Researcher: How does a small protein grip a surface where charged arginines lie beside greasy leucine and tryptophan side chains? That is the problem at this site on a repressor protein, and I have a 76-residue minibinder for it.

Target: MSAILTPTKGESLLLHRRRKNLNQIEAAKEYDVHVDKYRDWEADRRLDDQPRRHLGELKPHEVCFLLRRRAGKTQREVAAALGCTRLWVIQMEDGKAPVERLREYWNI

Starting binder: QELYNYANDSEDGEPIPKDEVFLAKIHYKLYELVEEFVKENPSISSKEELQMQANIDRGIARALQIMLAIRKALGL

Structure prediction before any mutation:
Amino acid sequence: MSAILTPTKGESLLLHRRRKNLNQIEAAKEYDVHVDKYRDWEADRRLDDQPRRHLGELKPHEVCFLLRRRAGKTQREVAAALGCTRLWVIQMEDGKAPVERLREYWNI
Amino acid sequence: QELYNYANDSEDGEPIPKDEVFLAKIHYKLYELVEEFVKENPSISSKEELQMQANIDRGIARALQIMLAIRKALGL
């Protein structure tokens, strides 16, 4: 899947943080801001001085992760649709399990 | 607590029940076995590998259904 998906600024921060395996407190420290401000940046709720990260080509598991968030679906809802555990969905979205079933689910 | 820590980056934020963690570990282990088998047998096609994974997914889905039925029967 080479689908063109342009992250928002908040999504770019979120994906960059996930690539580095940081929690939000740790990521906020890297930007020298309070974690509440960082959370607002990730959610696109705060736009002043909001950074953008350039991620290059998104990995398939990252696209699946963003598609679920944009659809407003929980990991539990996707797990129920796939007949798998919620943890398995988490692992697929995190790139720790093969994403074929998730790609099929999203038709990508 | 370890289950909760594993789910800390989860958007749902809810802990994952221990029986589901166990089943997910089995799911992962079975995928590892297919990966090793494919690595040791290069003649296996991508289609055959996907079929092995589909068989695993079907078995896990059935096991999950049984686990949920048992939980319901026990009031858990």

Modeller: All structures and binding effects here are computed, not measured. Each mutant is compared with its parent, the best design so far.

Researcher: Binder E11 forms salt bridges with target R68 and R69, while A7 and E35 have no steady partner. Does the A7Y, E11D, E35D mutant weaken or strengthen the association?

Modeller: It is predicted to weaken it. No reliable bound structure emerges, so contacts cannot explain why.

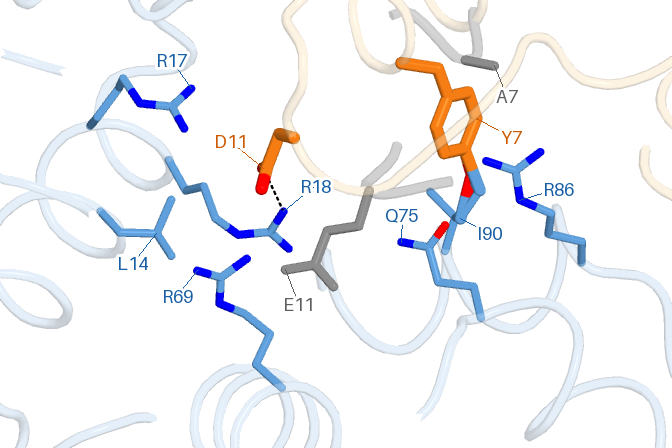
E11D and A7Y near target R69, Q75 and R86, with old side chains gray, new ones orange and target residues blue. In every panel, a dashed line is a polar contact in that particular model; the discussion ignores those that don't recur across predictions.

Researcher: Would E11D hurt alongside E49K and Q53R? In binder helix 3, E49 makes no steady contact and Q53 grazes target P98.

Modeller: No, it is predicted to help greatly, and this becomes the parent. D11 keeps the bridge to target R68 and hydrogen-bonds to the R76 backbone. Binder R53 rests on target P98 and pairs with E100. That charge pair may help in this setting, though no edit is isolated.

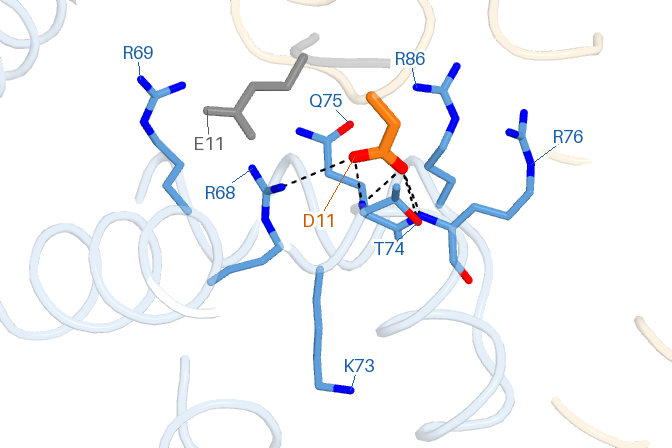
E11D beside target R68, R69 and R76.

Researcher: Binder D9 pairs with target R17, S10 hydrogen-bonds to target R86, and A61 lies against target G83. How do D9E, S10D and A61L alter the interaction?

Modeller: The predicted interaction is greatly diminished, with no dependable pose. Leucine may be too bulky against glycine's backbone, but the loop edits could also matter.

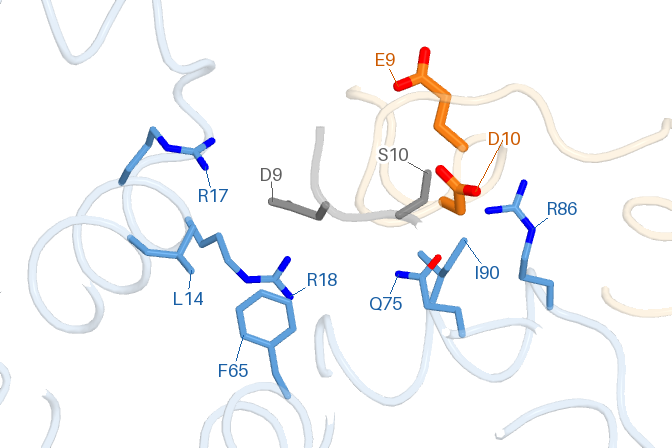
D9E and S10D overlaid on the parent's pose, near target R17 and R86.

Researcher: I need a binder at least as good as the parent. Does N5Q, D11L, A61L clear that bar? Binder N5 brushes target N21 and N23, D11 bridges to target R68, and A61 meets target G83.

Modeller: No, it is predicted to fall far short, and its placement is uncertain. Leucine at 11 puts a greasy group among charges, and A61L is again a suspect.

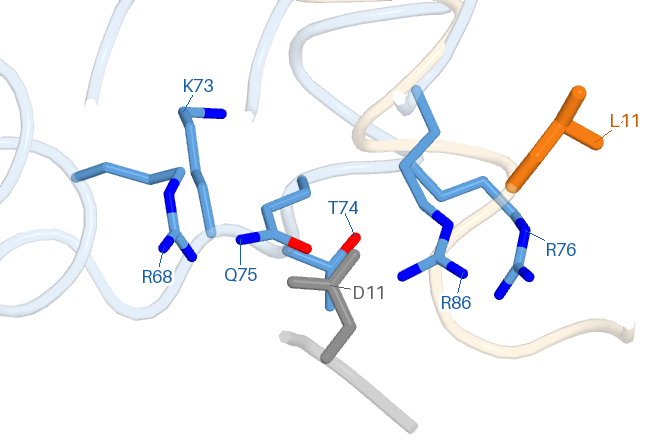
D11L overlaid on the parent's pose, near target R68 and R76.

Researcher: Could D11E, F22E and A24N weaken the interaction? D11 pairs with target R68. In binder helix 2, F22 has no steady partner and A24 touches target L87.

Modeller: Unlikely; they are predicted to strengthen it, and all three carry forward. The longer E11 reaches target R68 and R69. N24 still touches target L87 and hydrogen-bonds to T85, Q91 and the W88 backbone. Binder Y28 also gains target Q91, while V21 loses target L87. The added polar contacts plausibly outweigh that loss.

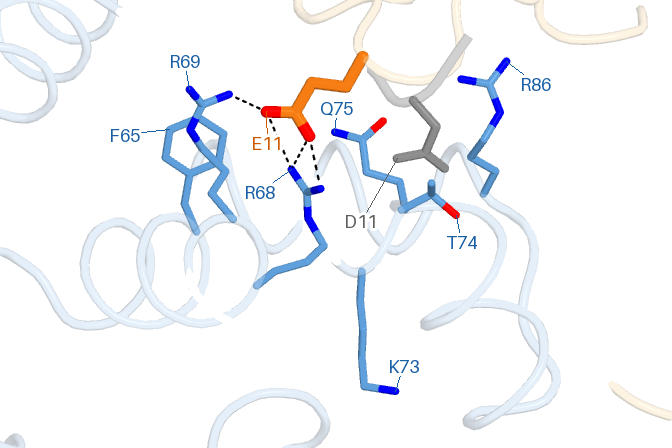
D11E beside target R68 and R69.

Researcher: Binder D12 holds target R76 and R86, the E14 backbone bonds to target R86, and L64 covers target C84 and T85. Is D12T, E14L, L64F predicted to strengthen or weaken binding?

Modeller: To weaken it greatly, leaving no trustworthy pose. Removing two loop acids near arginines may cost attraction, and phenylalanine may fit poorly.

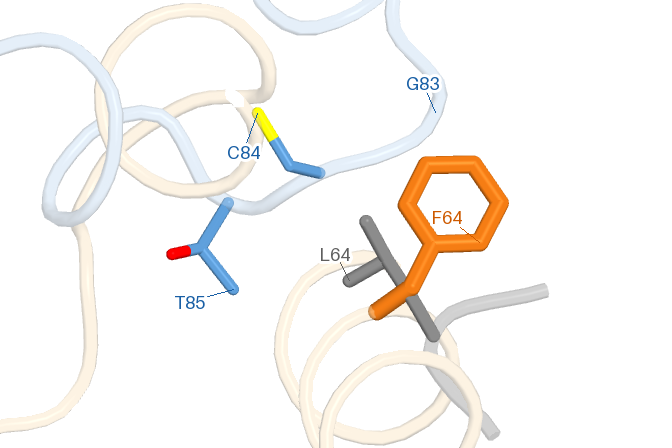
L64F overlaid on the parent's pose, beside target G83, C84 and T85.

Researcher: Binder Y6 contacts target L87 and Q91, E11 bridges target R68 and R69, and E20 leans on target T85. Does Y6F, E11Q, E20R weaken or strengthen the association?

Modeller: It weakens it sharply in the prediction. The geometry is unresolved, but a more positive binder may suit this arginine-rich site poorly.

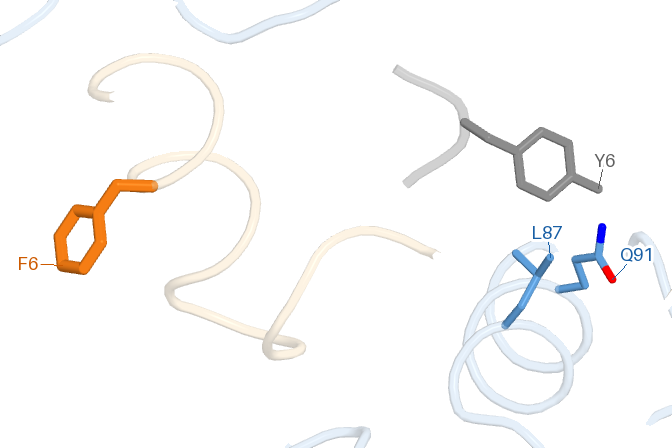
Y6F overlaid on the parent's pose, beside target L87 and Q91.

Researcher: Binder I16, L23 and H27 sit against target L87, T85 and W88, respectively. Would I16W, L23T and H27Y hurt how it sticks?

Modeller: Yes, they are predicted to hurt badly. No convincing complex results, so crowding by the larger rings is only a guess.

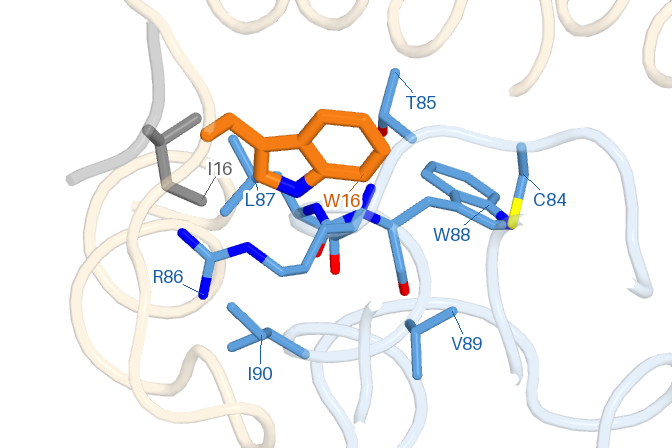
I16W overlaid on the parent's pose, near target R86, L87 and W88.

Researcher: Binder Y28 lies along target W88, Q91, K96 and A97, hydrogen-bonding to Q91 and the K96 backbone. Binder A7 is free, and A61 touches target G83. State how A7I, Y28W and A61S alter the interaction.

Modeller: They leave the predicted interaction about the same, so the parent stays. W28 keeps most of the packing and the bond to target Q91, suggesting another large aromatic can serve. S61 bonds to the target G83 backbone and I7 skims target R86, but E11 loses target R68 and N24 its bond to target T85.

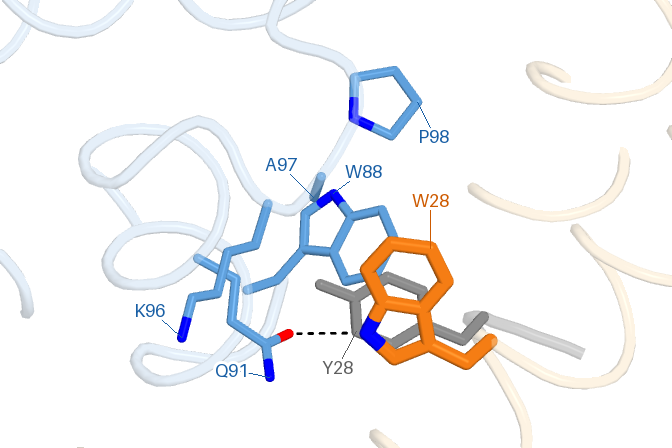
Y28W among target W88, Q91, K96 and A97.

Researcher: Is E20T, Y28I, A61S at least as good as the parent? It changes the same tyrosine and alanine, plus binder E20, which touches target T85.

Modeller: No, predicted binding falls far short. T20 still meets target T85 and S61 bonds to target G83, but I28 retains only target W88. Binder L23 and N24 also lose target T85. Since A61S was tolerated in the previous mutant, losing the ring's reach is a likely cause.

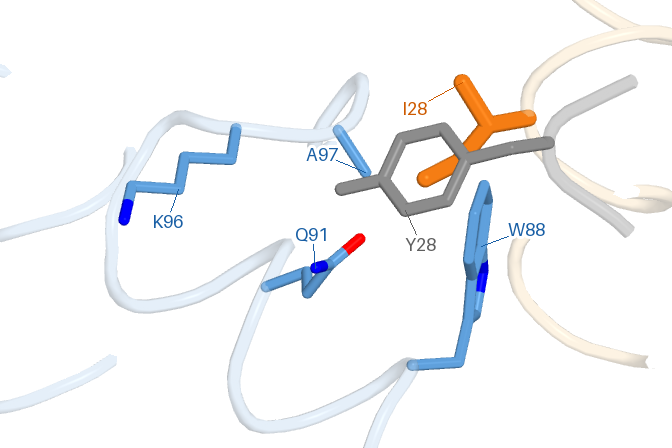
Y28I near target W88, Q91 and K96.

Researcher: Could N5Y, I16V and R53Q weaken the interaction? Binder N5 now has no steady partner, I16 touches target L87, and R53 engages target P98 and E100.

Modeller: Unlikely; modelled binding improves, making this the parent. The pose shifts, with V16 still on target L87, Q53 on target R101 and Y5 free. Binder E20 gains packing with target L87, and N24 with target W88, although N24 loses its bonds to target T85 and Q91. The new seating may fit better overall, but these mixed changes single out no edit.

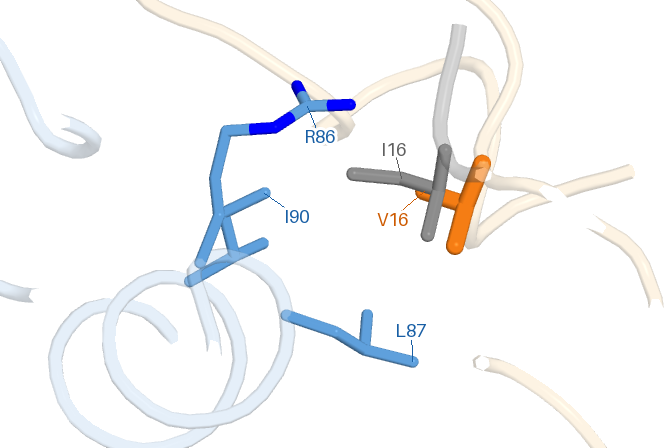
I16V beside target R86, L87 and I90.

Researcher: Here binder D9 holds target R68 and Q75, E11 pairs with target R69, and N24 rests on target L87 and W88. Is D9E, E11G, N24S predicted to strengthen or weaken binding?

Modeller: Neither; predicted binding is similar, and the parent stays. The E9 backbone bonds to target R17, G11 has no steady contact, and S24 only grazes its neighbours. A new salt bridge from binder E14 to target R86 may compensate.

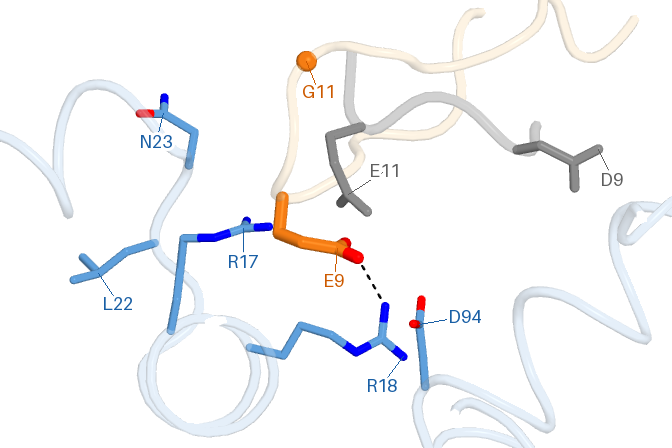
D9E and E11G near target R17 and R18, with the parent overlaid on the new pose.

Researcher: Binder Y31 hydrogen-bonds to target W88 and presses against it and P98. Y6 brushes target I90, and A54 touches target R101. Does Y6S, Y31F, A54I weaken or strengthen the association?

Modeller: It is predicted to weaken it greatly. The binder shifts: F31 meets target W88 and A97 without the hydrogen bond, I54 moves to target W88, and S6 is free. Binder V16 and E20 leave target L87. New contacts elsewhere apparently cannot repay these losses.

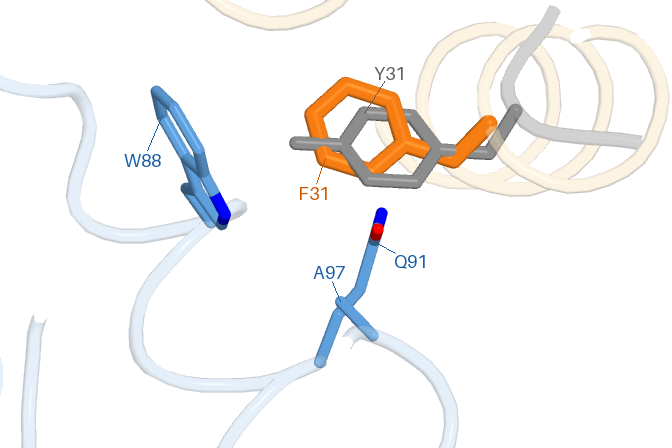
Y31F near target W88, Q91 and A97, with the parent overlaid on the new pose.

Researcher: Would Y31F hurt alongside Y5Q and E14Y? Binder Y5 has no steady contact, and E14 pairs with target R76.

Modeller: Yes, a large loss is predicted, with no credible pose. Giving up both the loop charge and the hydroxyl at 31 could explain it.

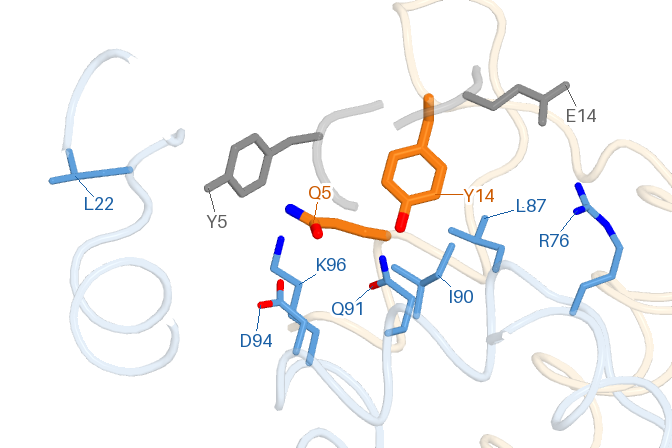
Y5Q and E14Y overlaid on the parent's pose, with target L22, R76 and L87.

Researcher: How do Y5W, Y6F and Y31F alter the interaction? Of these binder tyrosines, Y5 is free, Y6 skims target I90, and Y31 bonds to target W88.

Modeller: The computed interaction is greatly diminished. W5 and F6 make no steady contact. F31 keeps its packing on target W88 and P98 but loses the hydrogen bond, and binder K49 loses its bridge to target E100. Every Y31F mutant fares badly, which implicates the hydroxyl, although that edit never appears alone.

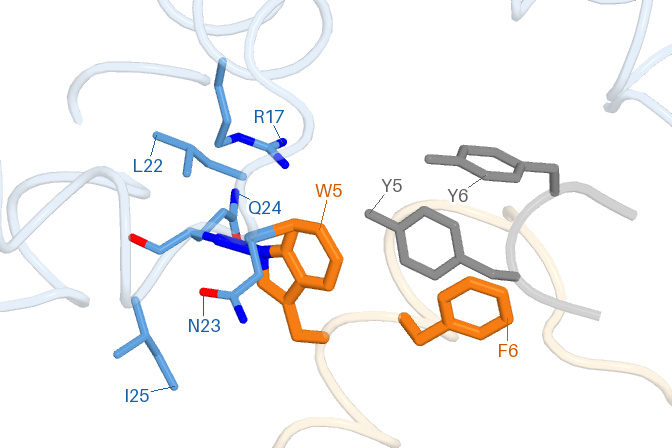
Y5W and Y6F near target L22, N23 and Q24, with the parent overlaid on the new pose.

Researcher: Binder N8 grazes target Q75 and I90, Y28 spans the patch around target W88, and D57 touches target C84 and pairs with R101. Does N8Q, Y28E, D57V at least match the parent?

Modeller: No, it is predicted to fall far short and cannot be placed reliably. Losing an aromatic platform and a salt bridge together is a plausible reason.

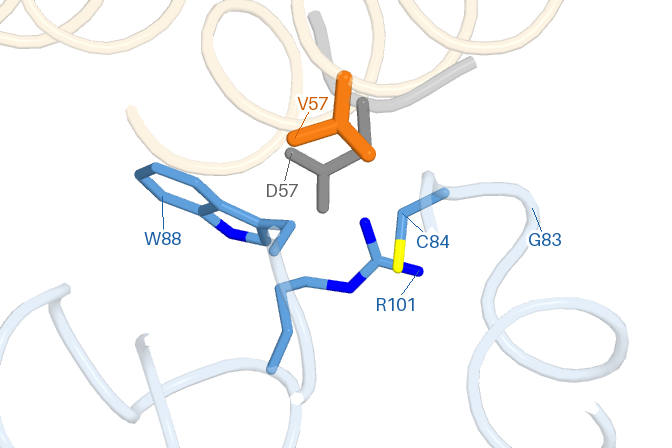
D57V near target C84, W88 and R101.

Researcher: Which design is best overall?

Modeller: The N5Y, I16V, R53Q mutant, predicted to bind far better than the start. Its net edits are N5Y, I16V, F22E, A24N and E49K.

Its sequence: QELYYYANDSEDGEPVPKDEVELNKIHYKLYELVEEFVKENPSISSKEKLQMQANIDRGIARALQIMLAIRKALGL

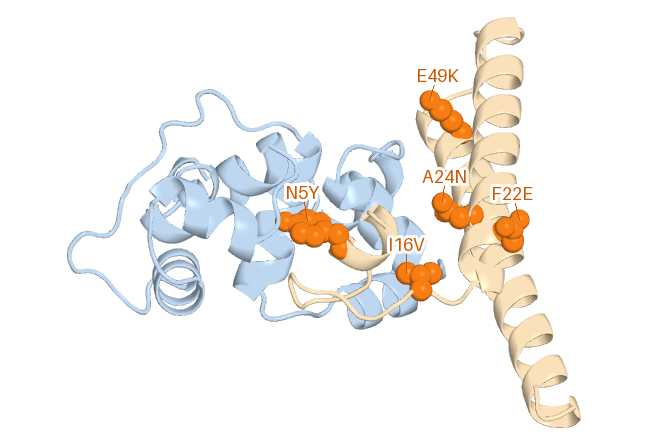
The final complex, with the target pale blue, the binder pale orange and side chains that differ from the start as orange spheres.

Researcher: What does this target want from a binder?

Modeller: The predictions favor aromatics around target W88: binder H27, tyrosine at 31, and a large hydrogen-bonding ring at 28, either tyrosine or tryptophan. Binder V16, E20 and N24 cover target L87 with modestly sized side chains. Around this core, binder acids D9, E11, E14 and D57 meet target R68, R69, R76 and R101, respectively, though the acid at 11 can be dispensable. Binder K49 answers target E100.

They also favor keeping binder positions 54 and 61 small. They disfavor stripping away loop acids, enlarging 16, removing the ring at 28 and dropping the hydroxyl at 31. Because the edits come in groups, each preference remains an inference.